Designing a minibinder for a YhcH/YjgK/YiaL family protein

The starting design is a 94-residue minibinder aimed at a YhcH/YjgK/YiaL family protein from Planctomycetota. All structures and binding outcomes here come from computation, not experiment.

Target sequence: MIVDRIENEHLYKAVSPRIAKALELLGSKDIGEKAEGKHEVETSKLYFLVQNYTTKPRSNGLFEAHKKYLDIQFVVDGEESIFVEHISKLKESKAYNEKDEAALYDQPSSFSEIRMSKGMFCILFPEDGHGPCRTMISECKVHKIVFKVAID

Starting sequence: RAEELAEALSDPMLAEFVLPRADEAAEELGYTGSSSVSVTENPDGITVTYRVTQRASNGTRTRTVTITLQETRAEFAEMLETGELRDLFRERLQ

The binder lays helix 1 across the target. Its P12 rests on target Y53 and C133, E16 forms a salt bridge with target K148, and F17 lies against target D100, A102 and L104. Further salt bridges join binder R21 to target D100 and binder D23 to target K38. Alongside the helix, binder S35 makes a backbone hydrogen bond with target K38, and A8, in the opening loop, meets target K56 and L62.

Each trial makes substitutions in the working design, the best binder so far, and is compared with it.

1. Problem: What does E7->I/S10->N/E16->D/F17->M do, spanning the opening loop and helix 1? Solution: Predicted binding is weaker, and the binder cannot be placed reliably. The shorter D16 may not reach target K148, and methionine lacks the flat ring that F17 lays against target A102 and L104. E7 and S10 only graze the target, but no single cause can be isolated.

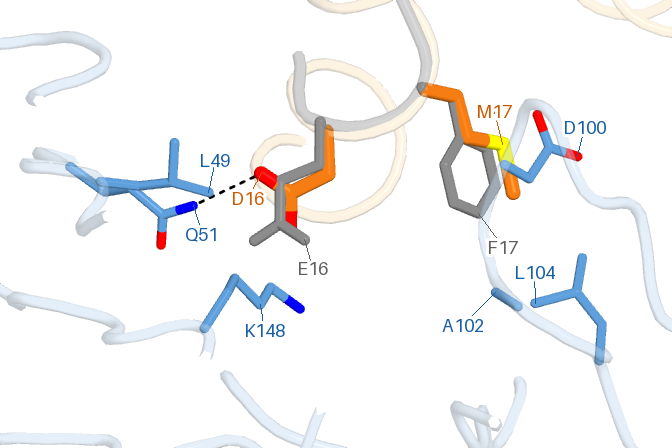
E16->D/F17->M near target L49, A102, L104 and K148, with old side chains gray, new ones orange and target residues blue. Throughout, dashed lines are the polar contacts of just the one model drawn; the text follows the consensus of the predictions, so the two can differ.

2. Problem: How does M13->I/F17->Y, both in helix 1, fare? Solution: The design is predicted to bind far worse, with no dependable placement. Isoleucine puts a branched side chain where flexible M13 lies against target E64. Tyrosine keeps the ring but adds a hydroxyl, which the surface around target A102 and L104 may not accommodate.

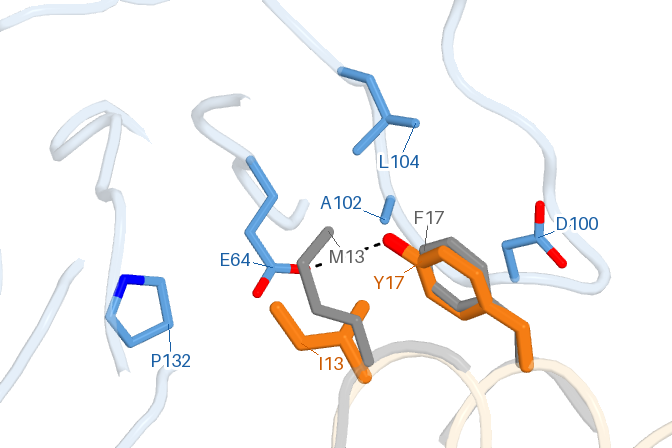
M13->I/F17->Y with target E64, D100, A102 and L104.

3. Problem: What about E16->L/F17->Y, neighbours in helix 1? Solution: This is predicted to impair binding severely, and the pose is uncertain. Leucine could still touch target L49, but cannot replace E16's hydrogen bond to target Q51 or its salt bridge to K148. Tyrosine is a suspect too, being shared with trial 2.

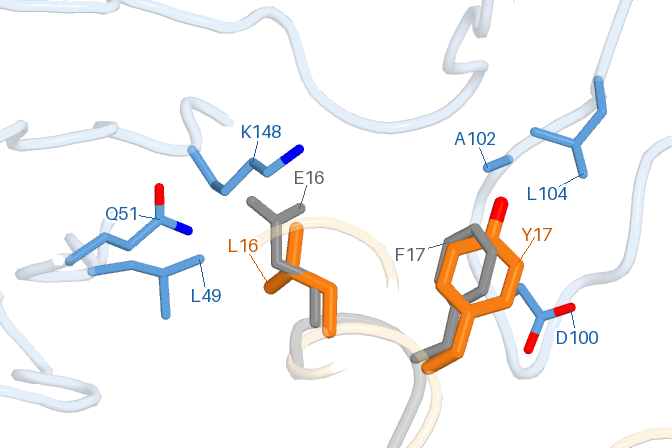
E16->L/F17->Y with target L49, Q51, A102 and K148.

4. Problem: What follows from P20->N/S38->T, in helix 1 and strand 1? Solution: Predicted binding is stronger, and this becomes the working design. P20 only brushes target K99, whereas N20 hydrogen-bonds to its backbone. Removing a proline may also steady the helix. T38, like the serine, hardly reaches target E36, so N20 is the likelier contributor. Meanwhile binder E16 loses its bond to target Q51 but leaves the like-charged E64, and F17 loses contact with target L104.

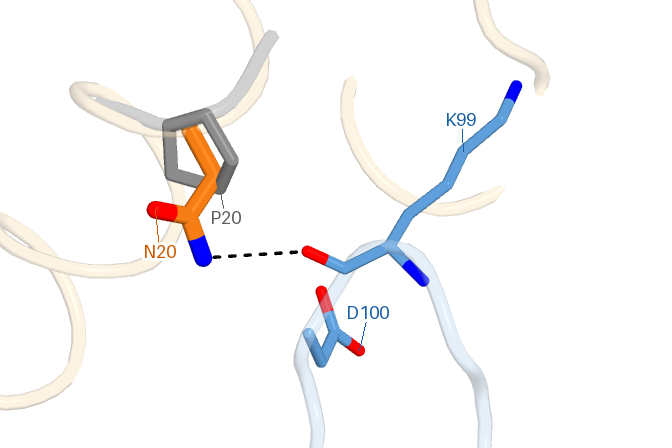
P20->N beside target K99 and D100.

5. Problem: How does R1->Q/E7->Y/A8->Y/E16->L, in the opening loop and helix 1, compare? Solution: It is predicted to bind worse. Both tyrosines meet target N60, and Y8 keeps the alanine's contacts with target G61 and L62. However, Q1 gives up the hydrogen bond to target S93, L16 cannot pair with target K148, and binder D23 parts from target K38. The added packing apparently does not repay these polar losses.

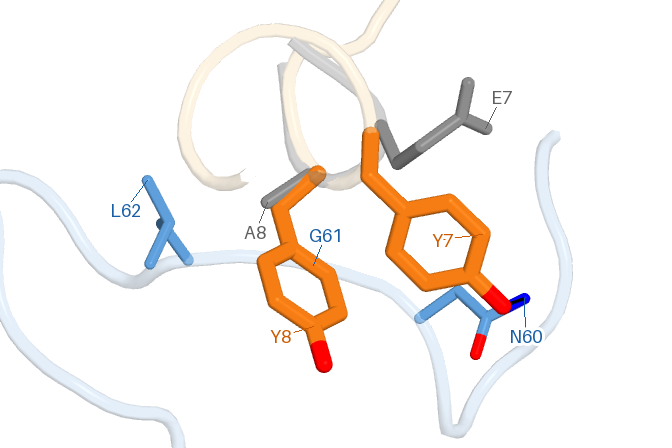
E7->Y/A8->Y beside target N60, G61 and L62.

6. Problem: What is the effect of A8->S/E16->D, in the same loop and helix? Solution: The pair is predicted to impair binding. S8 keeps target L62 but loses G61. D16 scarcely reaches target L49 and loses the K148 salt bridge, suggesting that length matters as well as charge. New bridges from binder D11 and E41 to target K56 do not make up the difference.

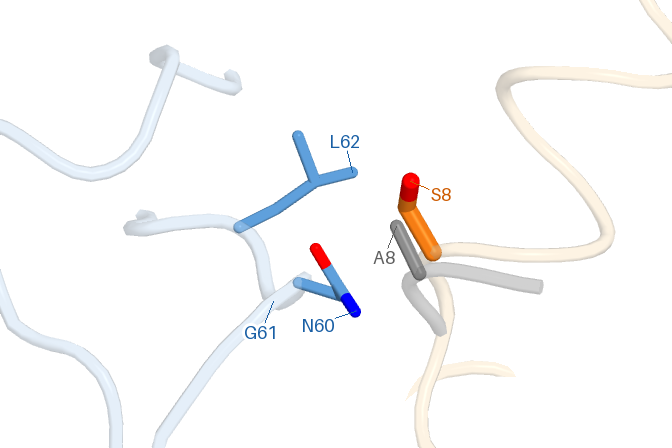
A8->S beside target N60, G61 and L62.

7. Problem: What happens with R1->Q/F17->N/N20->Y/E24->Y, at the N-terminus and along helix 1? Solution: Predicted binding is much weaker, and no trustworthy pose emerges. Small, polar N17 probably cannot replace the ring against target D100 and A102. The substitutions also remove the side chains that hydrogen-bond to target S93 and K99, and place bulky tyrosines near K99.

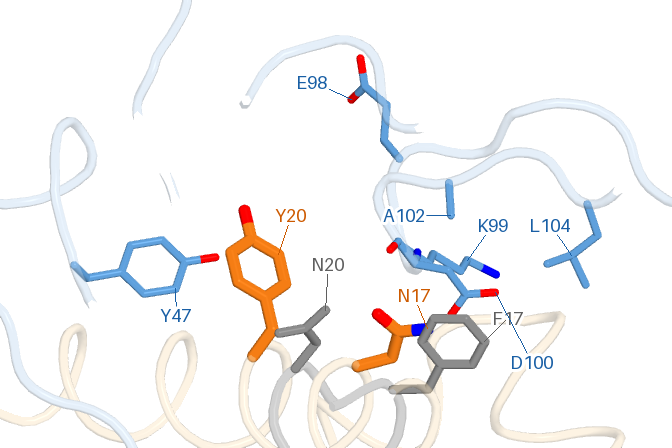
F17->N/N20->Y with target K99, D100, A102 and L104.

8. Problem: Where does E7->R/R21->K, in the opening loop and helix 1, lead? Solution: The design is predicted to bind worse. R7 only skims target N60. K21 keeps the salt bridge to target D100 but loses arginine's packing on K99, and binder N20 and E81 lose their links to target K99 and K94. Arginine's broad, flat tip may provide more than charge.

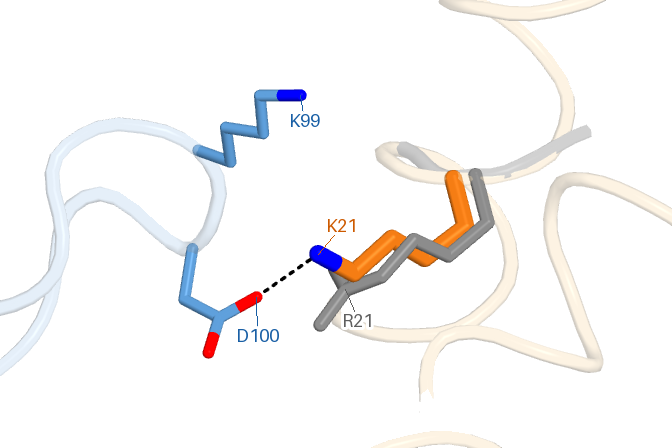
R21->K beside target K99 and D100.

9. Problem: And A8->H/R21->K, in that same loop and helix? Solution: Predicted binding is far weaker. H8 reaches target N60 as well as G61 and L62, while K21 again loses its packing on target K99 and the N20 hydrogen bond disappears. Histidine may fit poorly, although the contacts do not explain so large a drop.

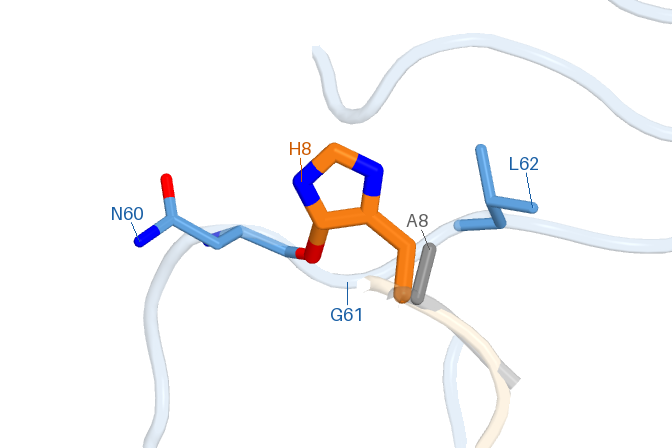
A8->H beside target N60, G61 and L62.

10. Problem: What does E16->N/E24->Q/S35->R/R86->K do across helix 1, strand 1 and helix 3? Solution: It is predicted to impair binding. N16 loses target K148 and most of its contact with L49. R35 keeps the backbone bond to target K38 but brings a positive charge close to that lysine, a likely cost. Q24 still grazes target K99, and K86 no longer sits near it.

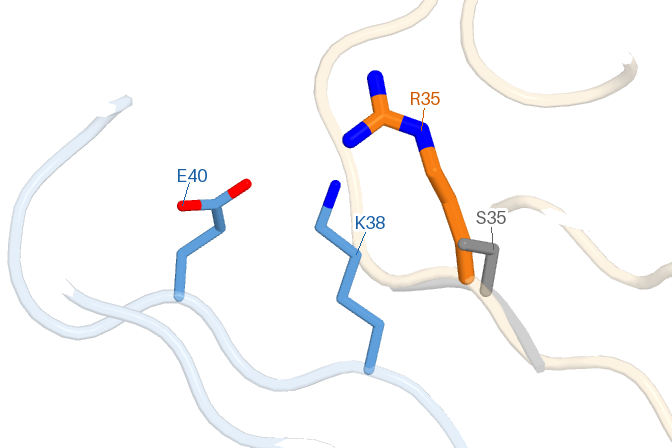
S35->R beside target K38 and E40.

11. Problem: How does L5->G/Q54->R/T60->S/R86->D, in two loops, strand 2 and helix 3, fare? Solution: It is predicted to bind better and is carried forward. R86 faces the like charge of target K99, whereas D86 forms a salt bridge with it. G5, R54 and S60 make no lasting target contact, so the charge reversal is the most plausible cause. A bridge from binder E41 to target K56 may also help, although binder E16 and R90 now approach like charges.

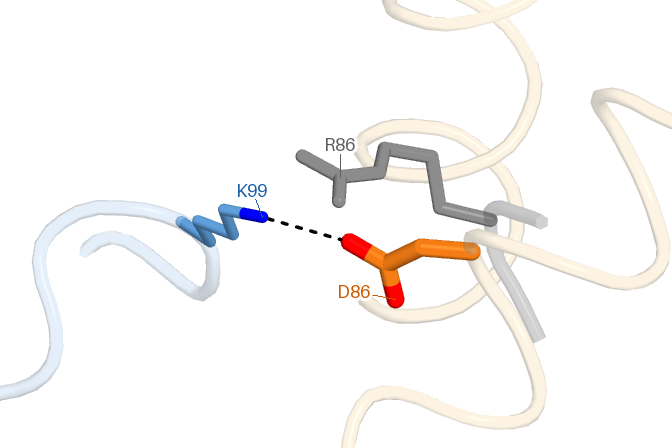
R86->D beside target K99.

12. Problem: What comes of F17->A/R21->A/S35->A/D86->R, in helix 1, strand 1 and helix 3? Solution: Predicted binding is much weaker, with the binder's position unresolved. The alanines strip away the ring and the arginine that engage target K99, D100 and A102, and R86 cannot bridge to K99. A35 probably matters least, since serine's bond to target K38 uses the backbone.

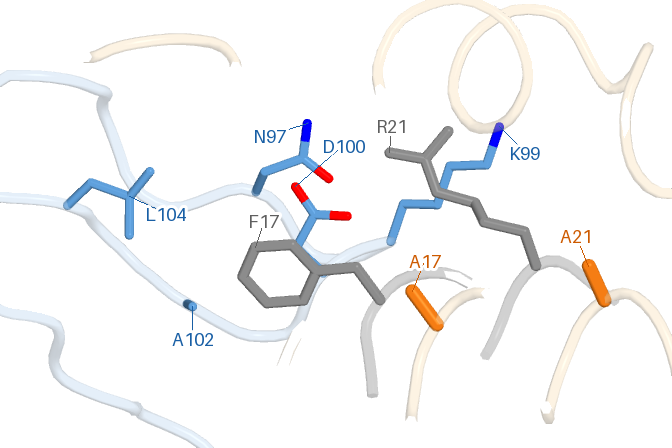
F17->A/R21->A with target K99, D100, A102 and L104.

13. Problem: What about R1->H/A8->F/M13->W/E81->Y, in the opening loop and helices 1 and 2? Solution: The design is predicted to bind far worse and finds no convincing placement. R1 and E81 have little or no target contact in the working design. Suspicion therefore falls on F8 and W13, whose rings may crowd target G61, L62 and E64.

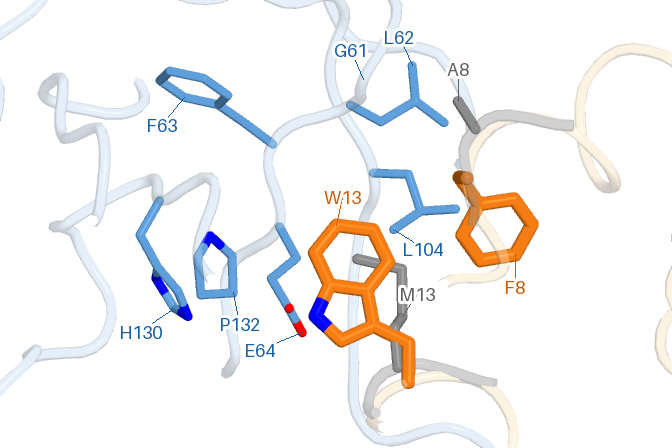
A8->F/M13->W with target G61, L62, E64 and P132.

14. Problem: How does P12->K/E16->Q/E41->Q/E81->D, in helix 1, strand 1 and helix 2, compare? Solution: Predicted binding is weaker. K12 keeps target Y53 and C133 and adds Q51, while D81 bridges to target K94. But Q16 loses target L49 and K148, and Q41 loses target K56. Glutamine has glutamate's length without its charge, so the missing salt bridges are a likely explanation.

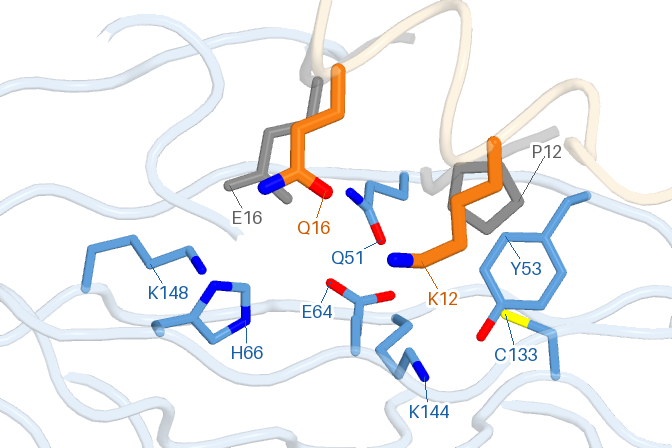
P12->K/E16->Q with target Q51, Y53, C133 and K148.

15. Problem: What is the effect of P12->D/F17->L/L69->D/D86->R, in helix 1, strand 3 and helix 3? Solution: This is predicted to impair binding greatly, leaving the pose in doubt. D12 puts a charge where proline rests on target Y53 and C133, L17 lacks the ring, and R86 forfeits the bridge to target K99. L69 lies off the interface, so an aspartate there might disturb the binder's own fold.

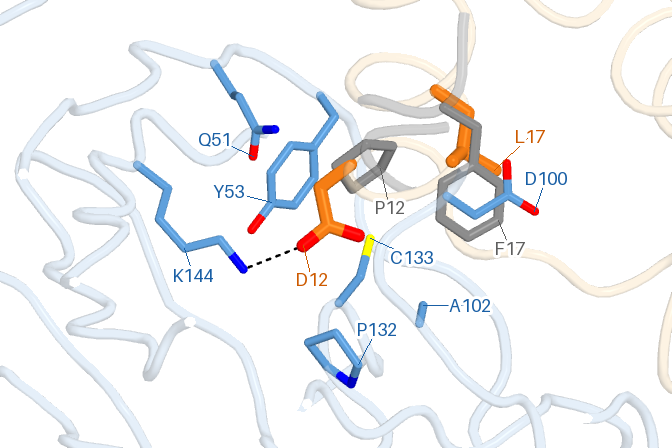
P12->D/F17->L with target Y53, D100, A102 and C133.

16. Problem: What happens with M13->E/S34->E/V39->I/Q70->N, in helix 1 and strands 1 and 3? Solution: It is predicted to improve binding and becomes the working design. E13 trades methionine's packing on target E64 for contact with P132, though its charge lies near E64. E34 lightly touches target K38 and H39, while I39 and N70 stay off the interface. Binder E16 is no longer close to target E64, but R21 nears the like-charged K94. These mixed contacts do not clearly explain the gain.

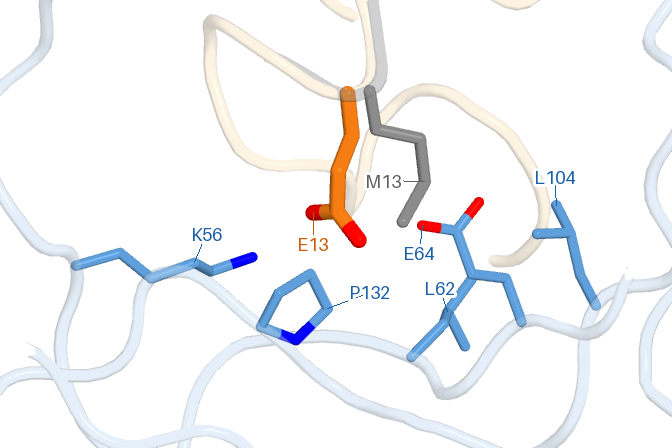
M13->E with target K56, L62, E64 and P132.

The design from trial 16 is the best overall, carrying the substitutions of trials 4, 11 and 16. It is predicted to bind far better than the starting design, with a confidently modelled interface in which N20 now bonds to the backbone of target D100.

Final sequence: RAEEGAEALSDPELAEFVLNRADEAAEELGYTGESSVTITENPDGITVTYRVTRRASNGSRTRTVTITLNETRAEFAEMLETGELDDLFRERLQ

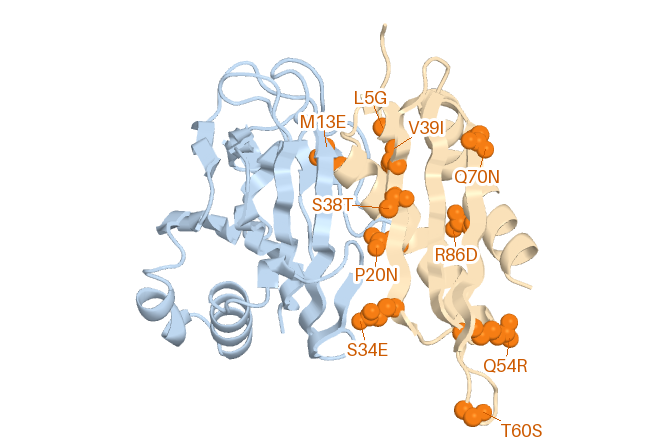
The final complex, with the target pale blue, the binder pale orange and side chains that differ from the start as orange spheres.

The predictions favor a binder anchored by helix 1, though no substitution is tested alone. Keep phenylalanine at position 17 against target D100, A102 and L104: every design that replaces it, even with tyrosine, loses a reliable pose. Keep glutamate at 16, with both the reach and the charge for target K148, and proline at 12 on target Y53 and C133. Around target K99 and D100, the favored binder residues are arginine at 21, asparagine at 20 and aspartate at 86. Binder D23 and E81 supply acidic partners for target K38 and K94, and the backbone of S35 bonds to K38.

The predictions also favor alanine at binder position 8, and accept glutamate at 13. Avoid bulky rings at either position, a shortened or neutral side chain at 16, and arginine at 35 or 86, where it faces a target lysine.